Student: The target is a DUF458 domain-containing protein from Spirochaetota.

Target sequence: METPKLIFHNLSDEIFSVSEVCAEIEKYINNQQDCVYNLTVGSDSLYQSKETVFVTAIIIHRLGKGARFFYTRRRSMQNLDLCSRLLQETYDSIAVVKEIEKTGIIYLVNDFSIHIDAGDNGDSRKILKECISFVKGYGYNCKVKPDSCAASKVADRFTK

Starting minibinder: QEEFTEEEYDFGFWAATGAIFLFPKIEALLEEEDSKEVIEEAKEDLKELLAYFEEFEDDEDYDEEDFKETREAIEKLIEELEEYLEENQ

Predicted starting complex, target first:
């Protein structure tokens, strides 16, 4: 199945294709080859003014040192409830991961996973298991924030 | 399901995820509606995120270049929100 074109940005508003993102990640890894690198894809959404903005990010994490990241976004005029948005976020992440996998970059990293943030309440927990099943069904790893980590509690304020 | 370990969910990782998702949300708010209260809340979130960056900048283990770009982008966005709020008093 052909996928739609994916255009990524960094915070300096530079534009990248998926292959260009992966080339940047390879350069980042090669610059310090004695570090541990994890590659993570995650998505989030915001419903505002009768439209939903979906953001999908590719994050290359140099453990204990820093990170580089790239994001793509799309708008949807659908009125989606929270559970539907989480499912769509998950599908968006899977689509990006499938494109990244084609480049072979996953063999250069220590871990390659999809990050799912279902929040901390029970409202979205009902769908979380379904999202995890979708990700595992494609053969990819899923990870969530740790419950007891101080950094995770700080991050919750910025990813709601 | 599997959780990130604390070593995998360090300052660099959560700072990157916080910045990457917060920026597009704020940009969308500025384009769509005049929601002064929500924009003020977003500004406070950015200032808090910036304070965490400043707290960790002196850590010799962290790659300052990775954080410098993000910190400067946060500062620039805060300035844009302040200008928006001033113009829409």
């Amino acid at each position: 199945m052909e996928t739609p074109k994916l255009i990524f940005h960094n915070l300096s508003d530079e534009i990248f294709s998926v292959s260009e993102v992966c080339a940047e990640i390879e350069k980042y890894i090669n610059n310090q080859q004695d570090c541990v690198y994890n590659l993570t894809v995650g998505s989030d959404s915001l419903y505002q003014s009768k439209e939903t903005v979906f953001v999908t990010a590719i994050i290359i994490h140099r453990l204990g040192k820093g990170a580089r990241f790239f994001y793509t976004r799309r708008r949807s005029m659908q009125n989606l409830d929270l559970c539907s948005r989480l499912l769509q976020e998950t599908y968006d992440s899977i689509a990006v991961v499938k494109e990244i996998e084609k480049t072979g970059i996953i063999y250069l990293v220590n871990d390659f996973s999809i990050h799912i943030d279902a929040g901390d309440n029970g409202d979205s927990r009902k769908i979380l298991k379904e999202c995890i099943s979708f990700v595992k069904g494609y053969g990819y790893n899923c990870k969530v924030k740790p419950d007891s980590c101080a950094a995770s509690k700080v991050a919750d304020r910025f990813t709601k | 399901q599997e959780e990130f370990t604390e070593e995998e969910y360090d300052f660099g990782f959560w700072a990157a995820t916080g910045a990457i998702f917060l920026f597009p949300k704020i940009e969308a708010l500025l384009e769509e509606e005049d929601s002064k209260e929500v924009i003020e809340e977003a500004k406070e979130d950015l200032k808090e995120l910036l304070a965490y960056f400043e707290e960790f900048e002196d850590d010799e283990d962290y790659d300052e270049e990775d954080f410098k770009e993000t910190r400067e982008a946060i500062e620039k966005l805060i300035e844009e929100l302040e200008e928006y709020l001033e113009e829409n008093q």

All structures and binding effects here come from computation rather than measurement.

What happens in the first round, with E6L and E33V?

Tutor: The design is predicted to bind much worse. Binder Glu6 originally rests against target Cys149, while binder Glu33 has no lasting contact. With both loop acids turned hydrophobic, the model finds no reliable placement, so contacts can't say why. The start remains the baseline.

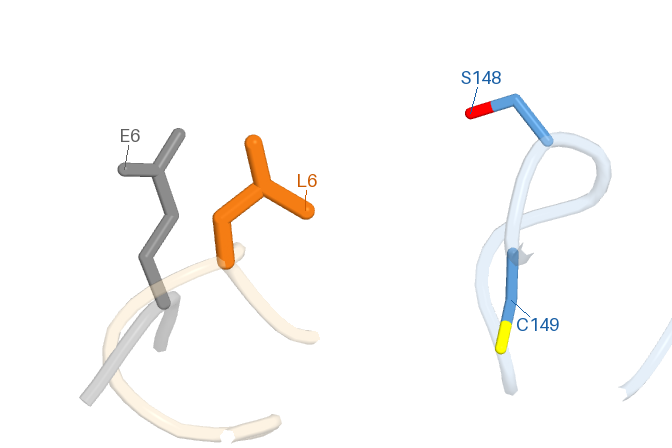
E6L near target Ser148 and Cys149, with the old side chain gray, the new one orange and target residues blue. Throughout, dashed lines are the polar contacts of just the one model drawn; the description keeps to bonds found in a majority of the models.

Student: How about K25I and E32D, in the first helix?

Tutor: By the model, binding is less likely. Binder Lys25 forms a salt bridge with target Asp44 and a hydrogen bond to the target's Lys160 backbone. Isoleucine can make neither, and lies against target Leu46 and Phe158. Binder Asp32 gains a hydrogen bond to target Ser49, but the binder shifts position.

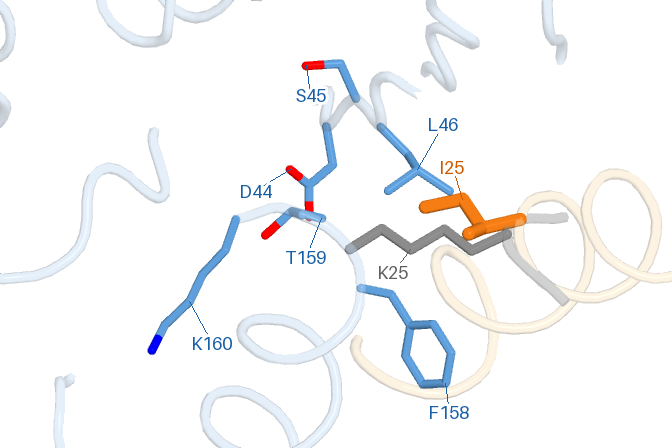
K25I with target Asp44, Leu46, Phe158 and Lys160.

Student: And F23V with E33G?

Tutor: This pair is predicted to bind better, and becomes the baseline. Binder Val23 still touches target Leu11, as the phenylalanine did, so a ring seems unnecessary. The binder's Gly33 adds a backbone hydrogen bond to target Gln48, perhaps helped by glycine's flexibility. Either edit could be responsible.

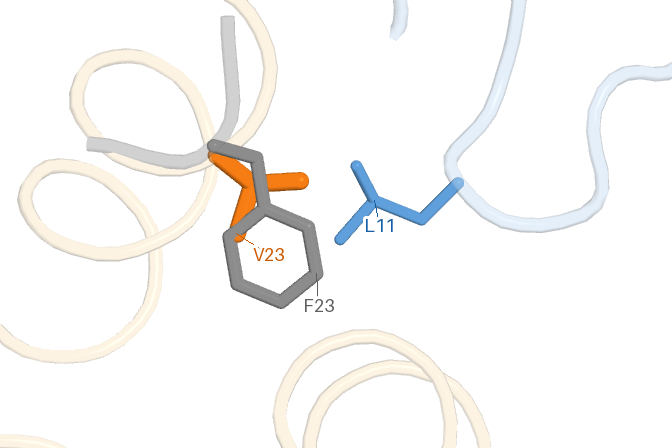
F23V beside target Leu11.

Student: What do A16G and P24V do?

Tutor: They make binding more likely, by the model, and both carry forward. Binder Gly16 gives up most of alanine's contact with target Phe69. Binder Val24 keeps proline's contacts with target Val55 and Tyr71, and leans on target Arg73 instead of hydrogen-bonding to it. Valine may suit these hydrophobic strand residues, and removing proline may steady the helix, though neither edit is isolated.

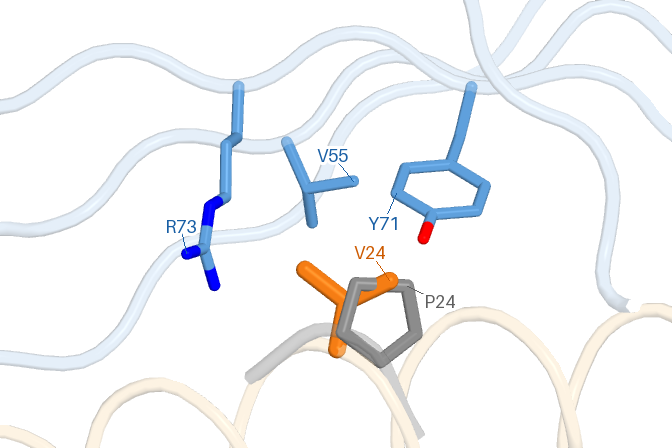
P24V with target Val55, Tyr71 and Arg73.

Student: Next, G16R and E69T?

Tutor: That design is predicted to bind worse. Binder Arg16 reaches target Phe69 and hydrogen-bonds to the target's Ala67 backbone. But in the binder's third helix, Thr69 loses glutamate's hydrogen bonds to target Ser12, probably because it is too short.

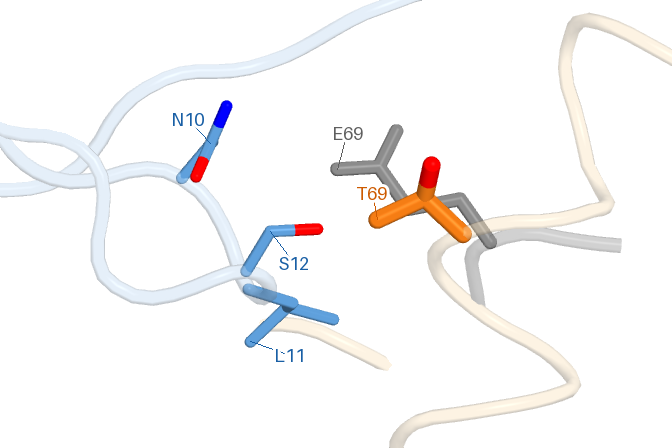
E69T with target Asn10, Leu11 and Ser12.

Student: What about E8N and K25N?

Tutor: Binding becomes far less likely, by the model. Binder Glu8 loses its salt bridge to target Lys143 and its backbone hydrogen bond to target His61. Binder Lys25 loses its bridge to target Asp44. Neutral asparagine can't replace either charge, which plausibly explains the drop.

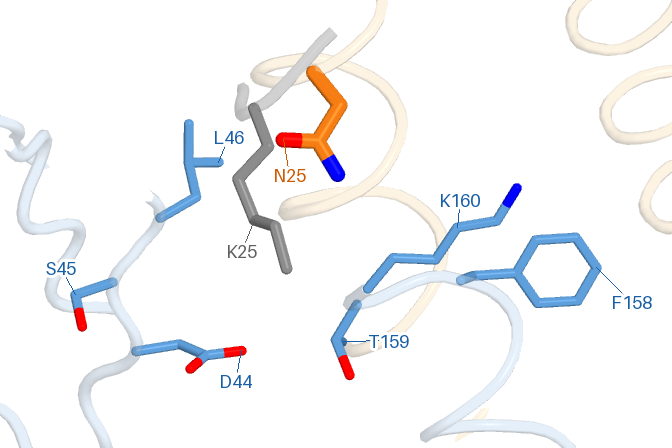
K25N with target Asp44, Leu46 and Lys160.

Student: Suppose we take F4W and W14I.

Tutor: The result is predicted to bind much worse. In the binder's opening loop, Trp4 keeps most of phenylalanine's contacts, including target His115 and Lys143. In its first helix, Ile14 no longer reaches target Val154 as tryptophan did. The larger ring may fit awkwardly, or the smaller side chain may leave a gap.

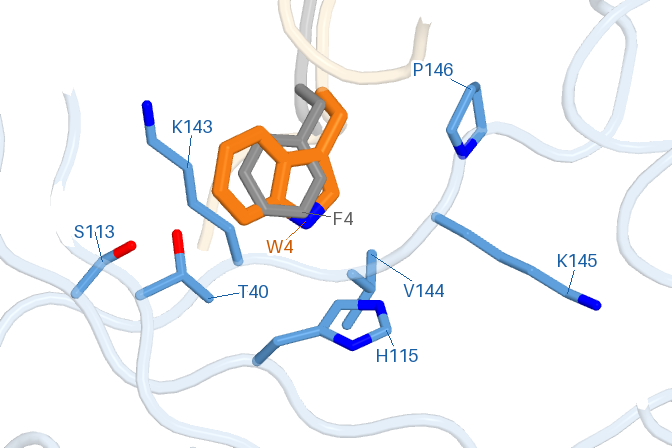
F4W with target Thr40, His115, Lys143 and Val144.

Student: And F4E with D61E?

Tutor: By the model, this is much less likely to bind. Binder Phe4 sits against target His115, Lys143 and Val144, with a backbone hydrogen bond to the last. Glutamate holds none of these, and neighboring backbone bonds go too. Binder residue 61 only grazes target Gly64 and Lys65 either way, so the lost ring is the likelier cause.

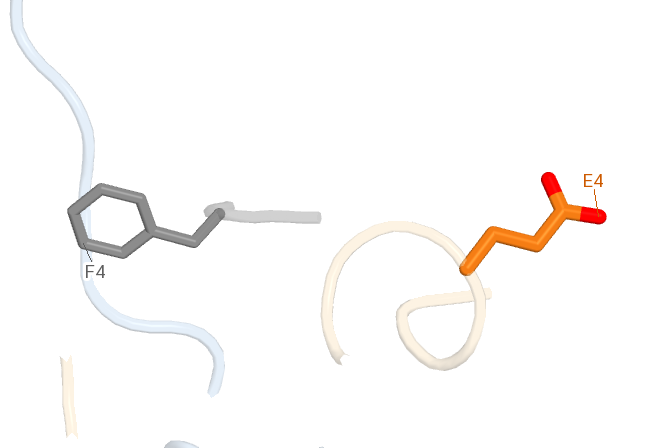
F4E, with the old binder overlaid on the new pose and no target residue near enough to draw.

Student: How do G12M and G18E fare?

Tutor: Together they are predicted to bind better, giving a new baseline. Binder Met12 settles against target Gly66, where glycine only skimmed nearby residues. Binder Glu18 makes no steady contact, while binder Glu6 gains hydrogen bonds to target Ser148 and Arg157. Replacing glycines may also stiffen the first helix, but the edits' shares are unknown.

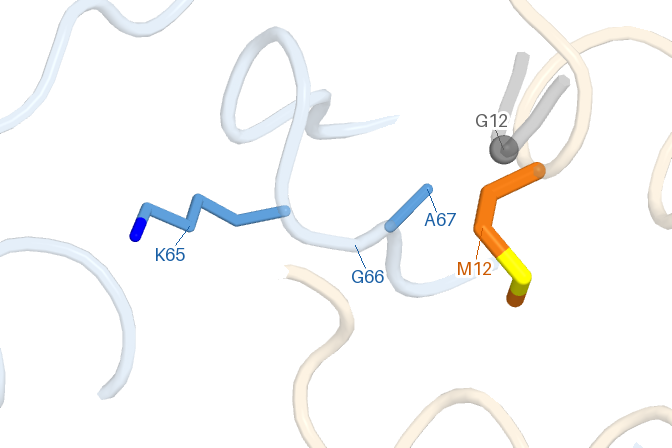
G12M with target Lys65, Gly66 and Ala67.

Student: What about Q1K and F56M?

Tutor: Predicted binding is about the same, so the baseline stays. Binder residue 1 leaves target Ile132. In the binder's second helix, Met56 only brushes target Phe158, whereas phenylalanine lay against it and target Lys160. These contacts appear dispensable.

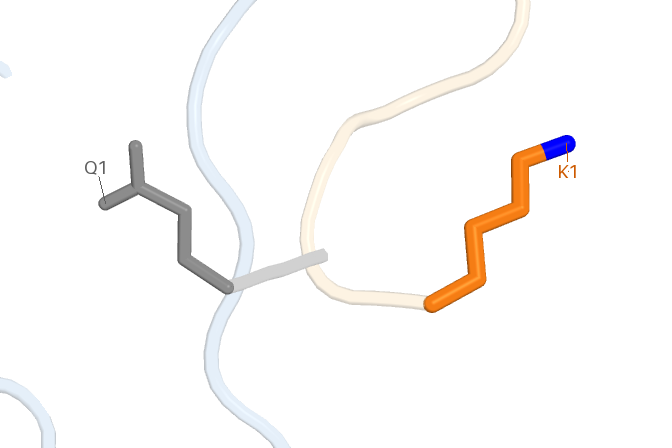
Q1K, with the old binder overlaid on the new pose and no target residue near enough to draw.

Student: Then Y9D with I20V?

Tutor: That pair is predicted to bind far worse. Binder Tyr9 hydrogen-bonds to target His115 and lies along target Lys145, Pro146 and Cys149. Small, charged aspartate keeps none of this, and the binder moves. Binder Val20 retains isoleucine's contacts with target Phe69 and Tyr71, so suspicion falls on the tyrosine's loss.

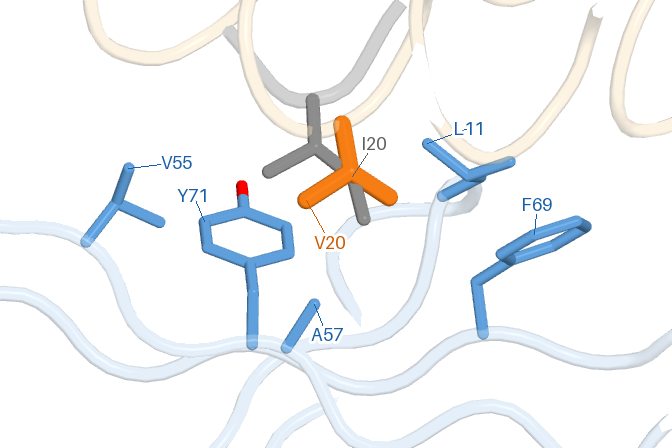
I20V with target Leu11, Phe69 and Tyr71.

Student: And W14Y with E69T?

Tutor: The model rates this less likely to bind. Binder Tyr14 covers target Val154 and Phe158, as tryptophan did, but binder Thr69 again loses the hydrogen bonding to target Ser12. Both designs with E69T decline, suggesting that glutamate's reach matters, although the edit never appears alone.

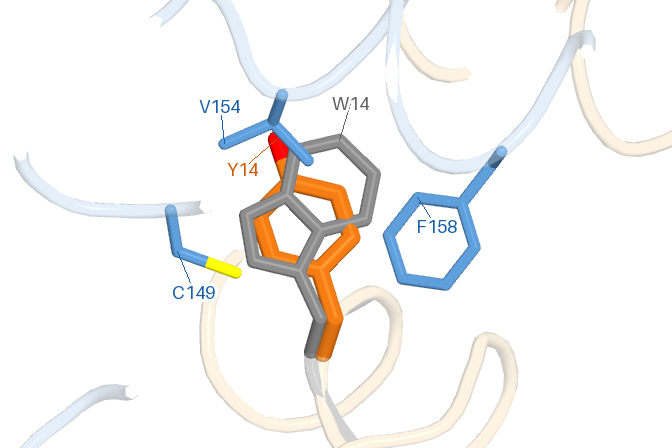
W14Y with target Cys149, Val154 and Phe158.

Student: What if Y9D comes with E27P?

Tutor: It is predicted to bind much worse. Binder Asp9 scarcely meets target Pro146, and the opening loop loses its backbone bonds to target Val144. That fits the tyrosine anchoring this loop. However, binder Pro27 also removes a salt bridge to target Arg73 and may distort the helix.

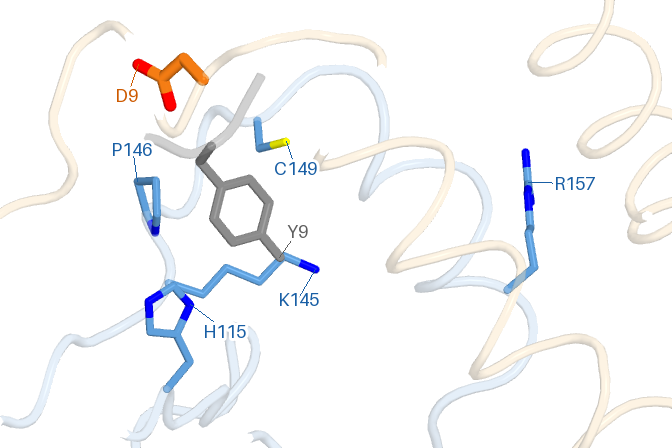
Y9D with target His115, Lys145, Pro146 and Cys149.

Student: How about M12W and E32T?

Tutor: Binding is less likely, by the model. Binder Trp12 spreads beyond target Gly66 to Gly64 and Lys65, but binder Thr32 leaves target Ser49, and binder Glu6 loses its hydrogen bonds. The extra bulk may disturb the fit, though the contacts don't single out a cause.

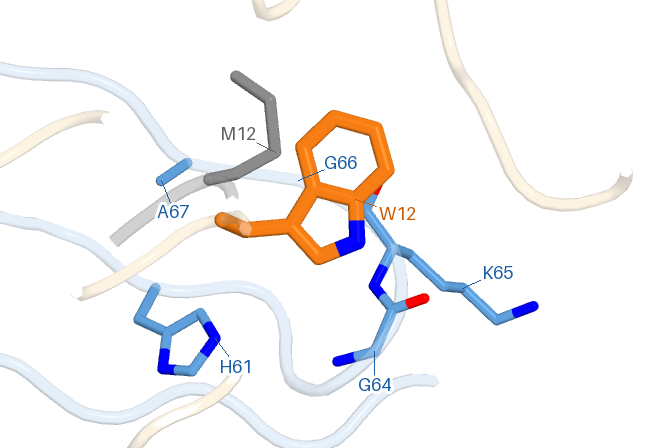
M12W with target Gly64, Lys65 and Gly66.

Student: And E2D with E6K?

Tutor: Predicted binding is essentially unchanged, and the baseline holds. Binder Asp2 keeps the backbone bond to target Val144 and gains a salt bridge to target Lys136. Binder Lys6 loses glutamate's hydrogen bonds to target Ser148 and Arg157. The effects may cancel, or both may be minor.

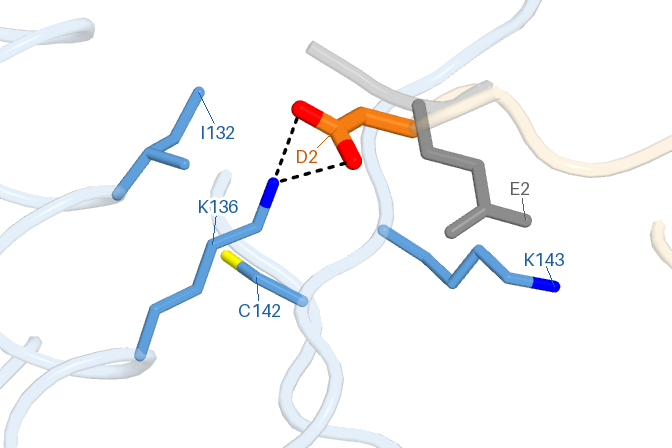
E2D with target Ile132, Lys136 and Lys143.

Student: What do Y52W and D66W do?

Tutor: The design is predicted to bind worse. Binder Trp52 keeps tyrosine's contacts with target Ala155 and Phe158. Binder Asp66, in the third helix, has a salt bridge to target Arg68 and hydrogen bonds to target Tyr28 and Ala67. Tryptophan merely rests on that alanine, so the lost polar network is the likely cost.

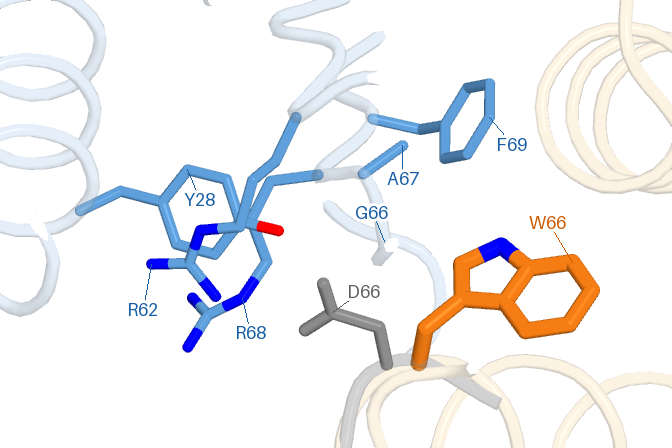
D66W with target Tyr28, Ala67 and Arg68.

Student: Which design comes out best?

Tutor: The baseline carrying G12M, A16G, G18E, F23V, P24V and E33G. It is predicted to bind far better than the start, with a confidently modelled interface.

Final sequence: QEEFTEEEYDFMFWAGTEAIFLVVKIEALLEEGDSKEVIEEAKEDLKELLAYFEEFEDDEDYDEEDFKETREAIEKLIEELEEYLEENQ

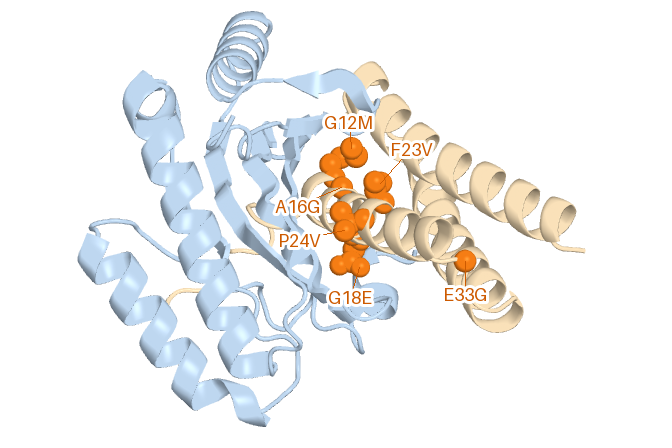
The final complex, with the target pale blue, the binder pale orange and side chains differing from the start as orange spheres.

Student: So what does this target want from a binder?

Tutor: With the caution that every edit comes paired, the predictions favor aromatic anchors in the opening loop: binder Phe4 and Tyr9 around target His115 and the Lys143 to Pro146 stretch, with backbone pairing to target Val144. They also favor binder Trp14 against target Val154 and Phe158.

Along the target's strands, aliphatic side chains seem to suit: binder Ile20, Val23 and Val24 around target Tyr71. Binder Met12 fits beside target Gly66.

Around these, the predictions favor keeping binder Glu8 opposite target Lys143, binder Asp66 opposite target Arg68 and Tyr28, and binder Glu69 within reach of target Ser12. Binder Lys25 also looks worth keeping, though its bridge to target Asp44 is absent from the final model.

They disfavor acids in place of the loop's aromatic anchors, stripping those charged side chains, and adding tryptophan simply for more contact.